The starting design was a 63-residue minibinder, modelled against a protease inhibitor I42 family protein from Chishuiella sp.

Target sequence: MKKVLLTLGIGAMISSCATNQKNSNTINLDDVKTEKTIHLNNGEEVDFTITTNPTTGYDWTTTVPNDCNVAIVNEAITSDNKTGAIGAPSKKTYKIKANKNGECIIRFDYKRSWEDTVENTKQIKFIVK

Starting design: QNYTKKDVKKLIKKIEKLAKKKGIKSYKKFLPYLKYYKKNYGFSYTQLYLIALNYYKYIKKQQ

Predicted starting complex, target first:
Amino acid sequence: MKKVLLTLGIGAMISSCATNQKNSNTINLDDVKTEKTIHLNNGEEVDFTITTNPTTGYDWTTTVPNDCNVAIVNEAITSDNKTGAIGAPSKKTYKIKANKNGECIIRFDYKRSWEDTVENTKQIKFIVK
Amino acid sequence: QNYTKKDVKKLIKKIEKLAKKKGIKSYKKFLPYLKYYKKNYGFSYTQLYLIALNYYKYIKKQQ
């Protein structure tokens, strides 16, 4: 009897954690106009999402300082490009890990790699303690 | 429509020829862009074809 209640409680927490993990660990950079400061604990991870359009040649590129206290540990692009339509938006996901205390600014530039014009820039300041 | 590796190569040859004819310097940035997305994001040949088509349209409009 008591073991069954314990199992249900653990199962419910696992399901709730998975649901909350999606909502609590992801920051949509589309909501950031020019800059944002993010506070992380040492060893913490955060996911970013951002809209991109790489079949048109536009994508986000990052500038990471050499001594940066955070790292981009994964990048992925998910595209609903089944129709083959030019200009269909894609979702880019970054996984960021705080590796040590300190501060760092990562710059995100939206441009075509074959053009000099930067269409949009966002700066994310990471404060790790 | 799905595109193949051969379709992409054929379009790249058209791009290269036009870029040389018009003196388009950006071609040297375009080709690494395609390779990067194939390698790092696993883009299909259809996606690579669409990128190349967009670039081709861009350089056709250059003076």

The binder sat with its second and third helices against the target's short helical stretch, Pro54 to Thr56. To one side, binder Tyr37, Tyr41 and Phe43 met target strands carrying Asp59 and Glu75 to Ile77. To the other, binder Lys29, Phe30, Tyr33, Ile51, Tyr55 and Tyr58 gathered around Trp114 in a target loop.

All structures and binding outcomes here came from computational prediction, not from measurement. Every mutation was made in the binder, on the running best of the moment.

## Design 1

With Tyr37 to Lys and Asn54 to Pro, the variant was predicted to bind far less strongly than the starting design. Tyr37, in helix 2, had lain against target Pro54 and Ile77 and hydrogen-bonded to Asp59. Asn54, in helix 3, had touched target Thr56 and hydrogen-bonded to Arg112. The variant could not be placed reliably, so its contacts were unknown, though proline commonly disrupts helices.

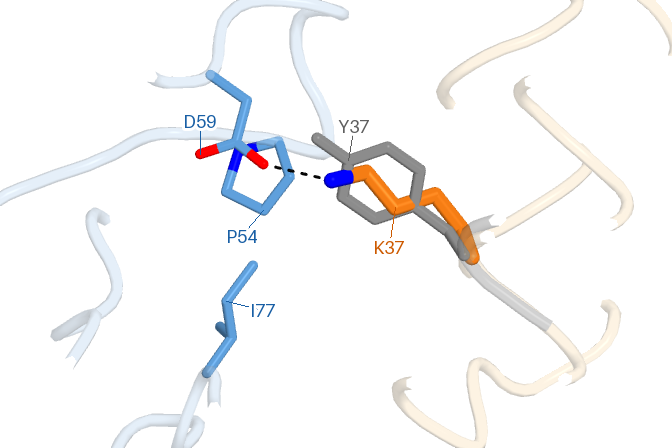
Tyr37 to Lys near target Pro54, Asp59 and Ile77, with the old side chain gray, the new one orange and target residues blue. Dashes in these pictures mark polar contacts in a single prediction; the text follows the consensus of the predictions, so the two can differ.

## Design 2

Against the target, the Tyr55 to Lys form was predicted to perform worse than the running best. Both residues reached target Trp114 from helix 3, but a flexible, charged chain probably covered the indole less well than a ring. Binder Lys29 also lost target Trp114 and its salt bridge to Asp116.

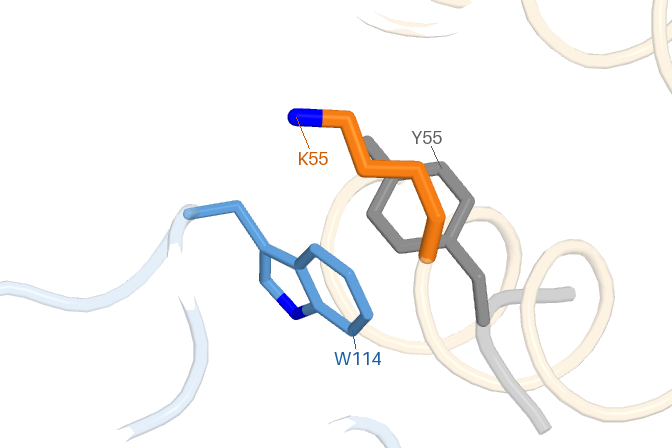
Tyr55 to Lys beside target Trp114.

## Design 3

The variant combining Phe43 to Ile and Gln47 to Val showed much poorer predicted binding. From the loop between helices 2 and 3, Phe43 had rested against target Pro54 and Ile77, whereas the shorter isoleucine made no lasting contact. Position 47, in helix 3, only grazed the target either way. The lost ring was the likelier cause, though it was not isolated.

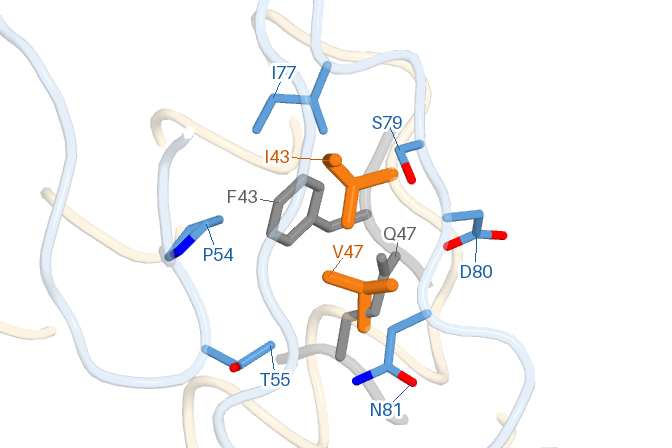
Phe43 to Ile and Gln47 to Val near target Pro54, Thr55, Ile77, Ser79 and Asn81.

## Design 4

Carrying Tyr41 to Phe and Lys60 to Glu, this variant was predicted to bind more strongly than the running best, and it took over that role. In helix 2, Phe41 still lay along target Glu75, Ala76 and Ile77, giving up the hydroxyl's hydrogen bonds to Glu75 and Lys92. Position 60, in helix 3, stayed off the target, while binder Tyr58 gained a hydrogen bond to target Glu115. The hydroxyl seemed dispensable, but neither mutation could be credited alone.

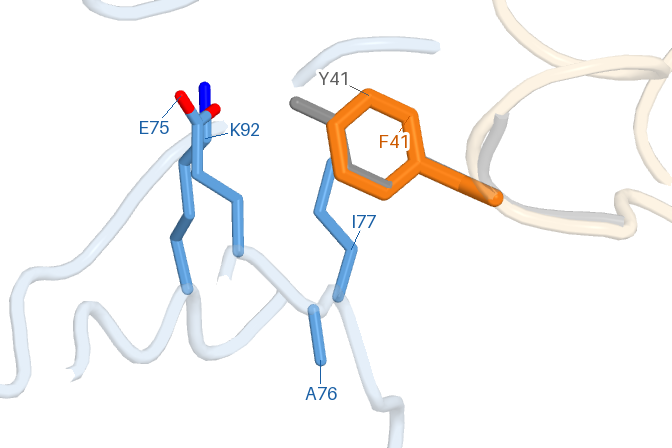
Tyr41 to Phe beside target Glu75, Ala76, Ile77 and Lys92.

## Design 5

The form with Tyr37 to Lys and Asn40 to Arg fared worse than the running best in the prediction. Lys37 made a salt bridge to target Asp59, but lost the ring's contacts with Pro54 and Ile77 and came near the target's like-charged Lys92. Arg40, also in helix 2, hydrogen-bonded to the backbone of target Glu75, where asparagine had made no lasting contact. The new polar links evidently did not compensate.

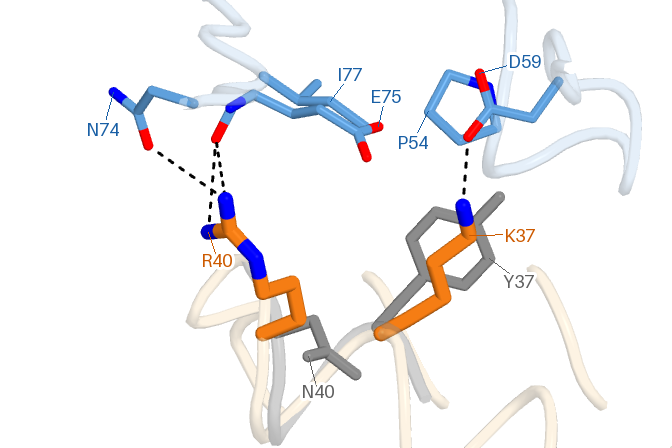
Tyr37 to Lys and Asn40 to Arg near target Pro54, Asp59, Glu75 and Ile77.

## Design 6

Tyr37 to Lys alone also showed poorer predicted binding, so this mutation was enough to cause a decline. Lysine again paired with target Asp59, approached Lys92 and left Pro54 and Ile77. Tyrosine probably suited this mixed surface because it could cover the nonpolar residues and bond to the aspartate without bringing a charge.

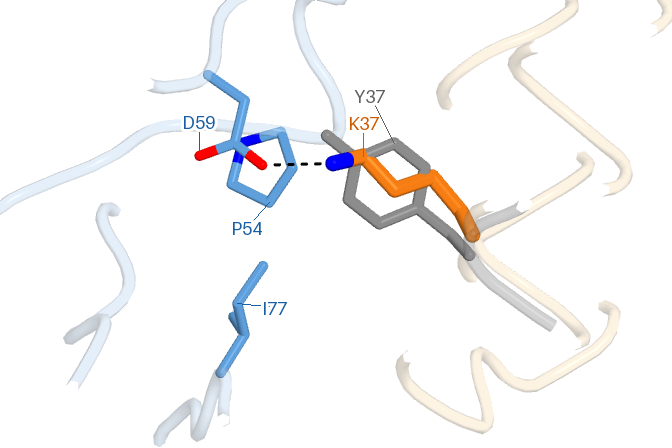
Tyr37 to Lys near target Pro54, Asp59 and Ile77.

## Design 7

When Phe43 to Leu and Ile51 to Met were assessed together, predicted binding fell far below that of the running best. Leucine, like isoleucine before it, lost hold of target Pro54 and Ile77. In helix 3, Met51 kept isoleucine's contact with target Thr55, adding Pro54 and a backbone hydrogen bond to Thr55. Suspicion again fell on position 43, where greasiness without a ring's reach seemed insufficient.

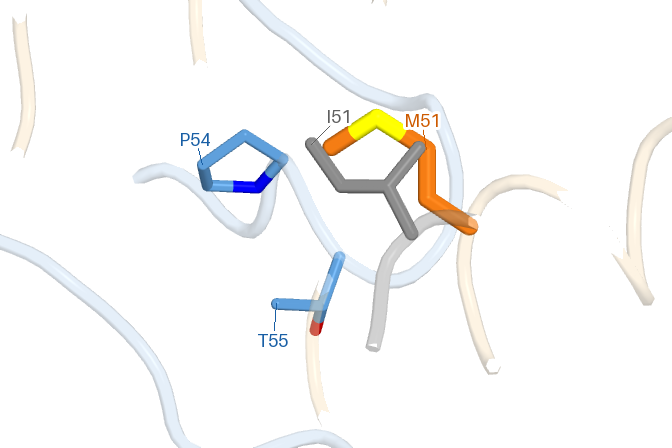
Ile51 to Met beside target Pro54 and Thr55.

## Design 8

Against the target, the form with Phe43 to His and Tyr58 to Lys was predicted to do far worse than the running best. Phe43 had covered target Pro54 and Ile77, while Tyr58, in helix 3, had leaned on target Trp114 and hydrogen-bonded to Glu115. Both replacements were more polar, but with no trustworthy placement of the variant, contacts could not explain the result.

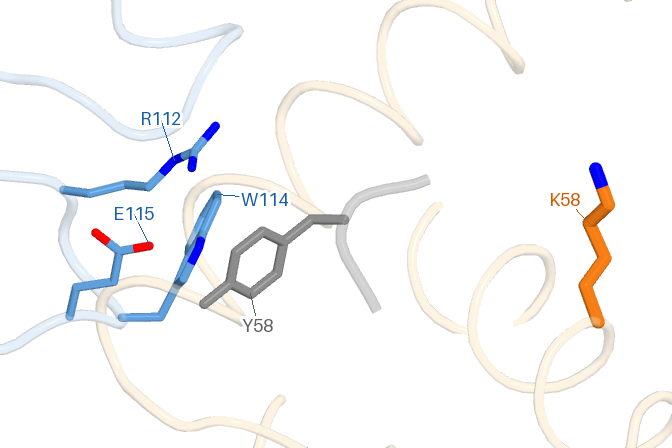
Tyr58 to Lys near target Arg112, Trp114 and Glu115, with the variant laid onto the earlier design's pose.

## Design 9

The variant with Asn54 to Pro and Tyr55 to Phe showed much weaker modelled binding. Asn54 had nestled against target Thr55, Thr56 and Ile86, whereas proline only brushed Thr56. Phe55 kept tyrosine's contact with target Trp114. Proline lacks the backbone NH that a helix uses and may have distorted helix 3, though the pairing left this unproven.

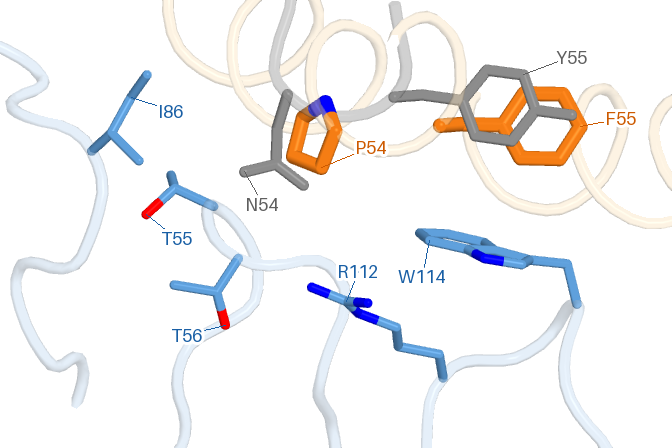
Asn54 to Pro and Tyr55 to Phe near target Thr55, Thr56, Ile86, Arg112 and Trp114.

## Design 10

With Ser26 to Ala, the binder was expected to bind less strongly than the running best. Ser26, in the loop before helix 2, had only skimmed target Trp114, and alanine made no regular contact. Binder Lys29 lost target Trp114 and Asp116, and binder Tyr58 its bond to target Glu115, hinting at an indirect effect.

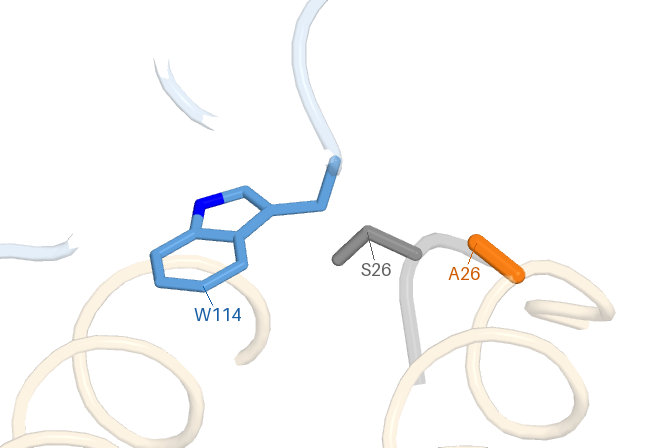
Ser26 to Ala near target Trp114.

## Design 11

The Tyr33 to Phe form performed worse than the running best in the model. From helix 2, Tyr33 had hydrogen-bonded to the backbone of target Pro54 and Gly57 and touched Gly57, Ser113 and Trp114. Phenylalanine kept only Ser113. In this pose, the hydroxyl appeared to hold the ring in place.

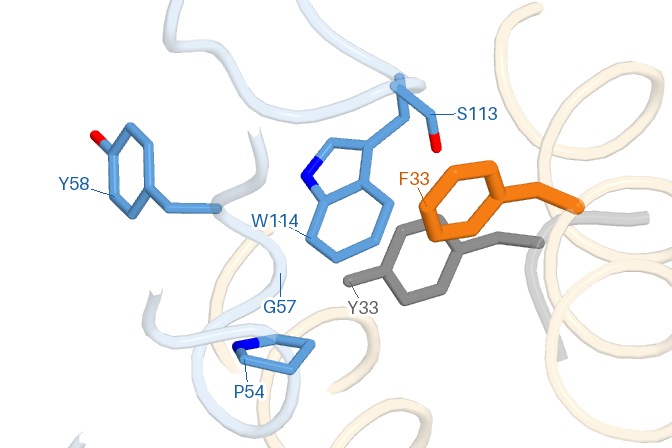
Tyr33 to Phe among target Pro54, Gly57, Ser113 and Trp114.

## Design 12

The Ile51 to Asp variant showed far poorer predicted binding. Aspartate traded isoleucine's contact with target Thr55 for a hydrogen bond to the backbone of Gly57, and binder Tyr33 lost its own bond there. Stripping water from a carboxylate in the middle of an interface is costly, and the new bond probably could not repay it.

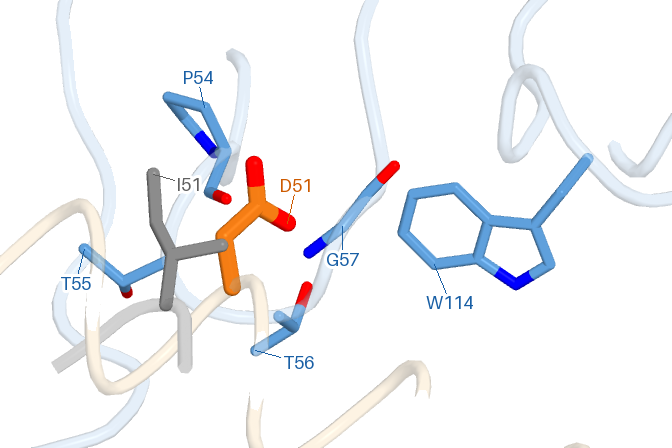
Ile51 to Asp near target Pro54, Thr55, Thr56, Gly57 and Trp114.

## Design 13

Assessed against the target, Asn54 to Leu was predicted to bind far less strongly than the running best. Leucine touched target Thr56 but lost Thr55 and Ile86. Though similar in size and comfortable in a helix, it lacks asparagine's polar amide, which likely suited the threonines and nearby target Arg112.

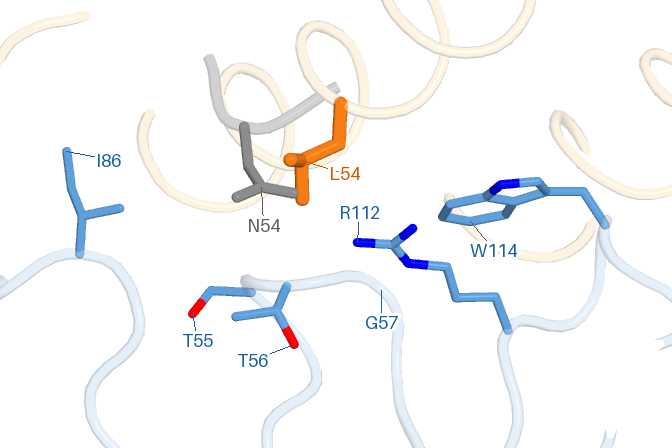
Asn54 to Leu near target Thr55, Thr56, Ile86 and Arg112.

## Design 14

The form with Phe41 to Tyr and Tyr55 to Phe was predicted to perform worse than the running best. Tyr41 kept the ring's contacts with target Glu75 to Ile77 and regained a hydrogen bond to Glu75. Phe55 still met target Trp114, while binder Tyr58 lost its bond to target Glu115. The contacts did not reveal which mutation was responsible.

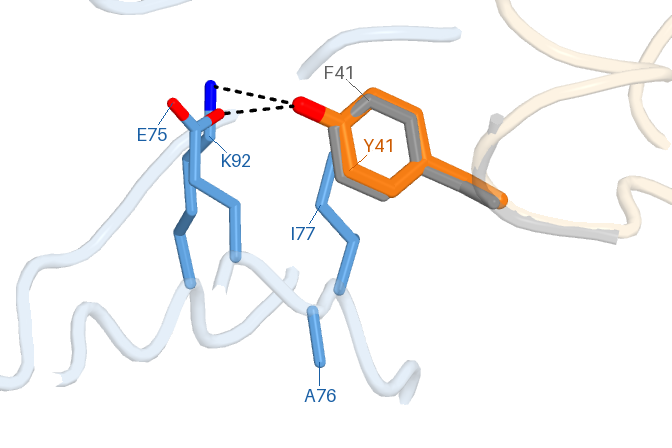
Phe41 to Tyr beside target Glu75, Ala76, Ile77 and Lys92.

## Design 15

The Ser26 to Asn variant showed poorer computed binding. Asparagine went beyond serine's glancing touch, resting against target Trp114 and hydrogen-bonding to its backbone. Nothing was visibly lost elsewhere, so the contacts did not explain the decline.

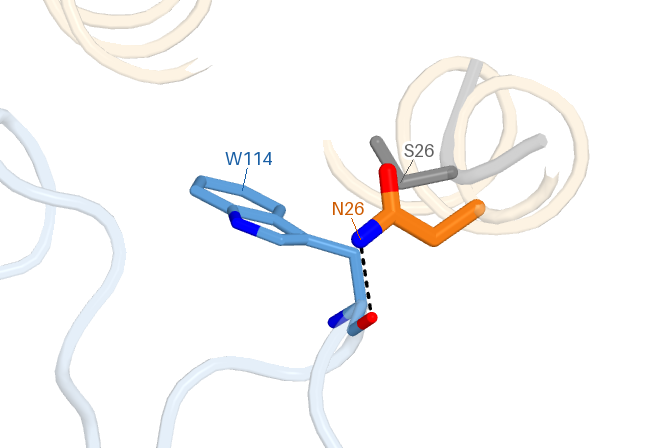
Ser26 to Asn beside target Trp114.

## Design 16

With Ser26 to Asp, the variant was predicted to bind less strongly than the running best. Like serine, aspartate scarcely reached target Trp114. Binder Lys29 lost target Trp114 and Asp116, while binder Gln47, Ile51 and Asn54 gained contacts. Repulsion from the target's acidic Glu115 and Asp116 was conceivable, but the contacts gave no clear cause.

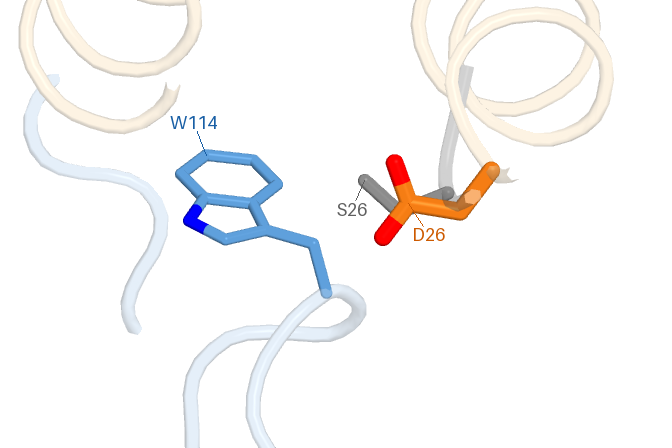
Ser26 to Asp near target Trp114, with the old binder laid onto the new pose.

## Design 17

Against the target, the Ser26 to Ile form was predicted to perform better than the running best, and replaced it. Isoleucine gave up even serine's faint touch on target Trp114. Instead, neighbouring binder Tyr27 settled against target Ser113 and Trp114, as binder Lys29 let go of target Trp114 and Asp116. The bulky, branched side chain may have reshaped the loop to present Tyr27, a contact that alanine, asparagine and aspartate had not produced.

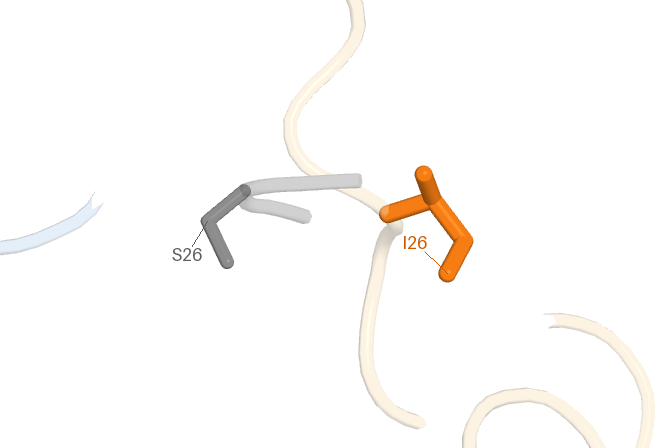
Ser26 to Ile, with the old binder laid onto the new pose and no target residue close enough to draw.

## Design 18

The variant with Ile51 to Phe and Tyr55 to Trp showed much poorer predicted binding. Ile51 had by now fitted against target Pro54, Thr55 and Trp114, with a backbone hydrogen bond to Thr55, whereas phenylalanine met only Gly57 and Trp114. Trp55 still touched target Trp114, but the pose shifted and binder Tyr27 and Phe30 lost that residue. Together, the larger rings probably crowded the site.

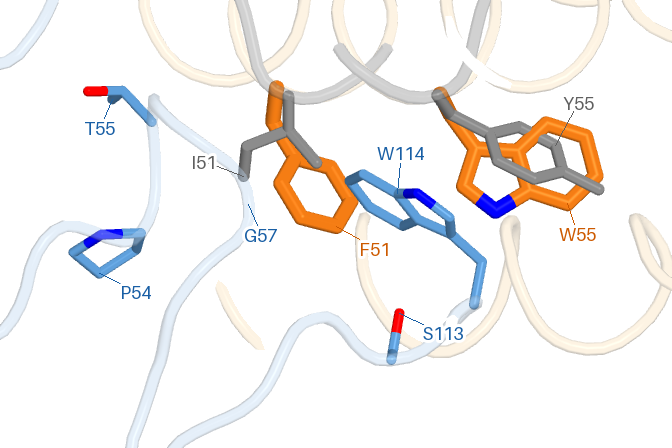
Ile51 to Phe and Tyr55 to Trp near target Pro54, Thr55, Gly57, Ser113 and Trp114.

## What the predictions favored

The overall best was design 17, carrying Ser26 to Ile, Tyr41 to Phe and Lys60 to Glu. It was predicted to bind far better than the starting design, with a confidently modelled interface.

Final design: QNYTKKDVKKLIKKIEKLAKKKGIKIYKKFLPYLKYYKKNFGFSYTQLYLIALNYYKYIEKQQ

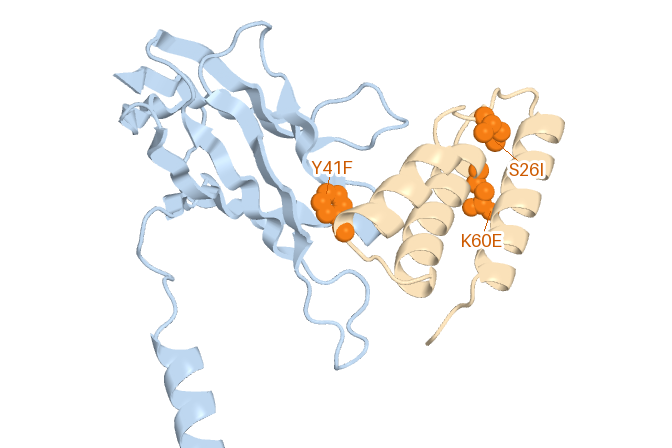
The whole final complex, with the target pale blue, the binder pale orange and side chains that differ from the start as orange spheres.

The predictions favored surrounding target Trp114 with binder aromatics at positions 27, 30, 55 and 58, alongside a compact hydrophobic residue at 51. Isoleucine at 26 helped, apparently indirectly. Tyrosine was preferred to phenylalanine at 33, although its bonds to the target backbone were absent from the final model. The salt bridge from binder Lys29 proved dispensable.

In the centre, they favored a small polar amide at binder position 54, hydrogen-bonding to target Arg112 and the Thr55 backbone, with binder Gln47 and Leu50 also against that threonine. Toward the target's strands they favored rings: binder Tyr37 over target Pro54 and Asp59, Phe41 along target Glu75 to Ile77, and Phe43 over target Pro54 and Ile77.

The clearest things to avoid were lysine at binder positions 37 or 55, aspartate at 51 and leucine at 54. Proline at 54, replacing Phe43, and enlarging both 51 and 55 also looked unfavorable, though these were tested only in pairs. Throughout, a new hydrogen bond or salt bridge was no guarantee of better predicted binding, especially where it came at the cost of a well-fitting nonpolar contact.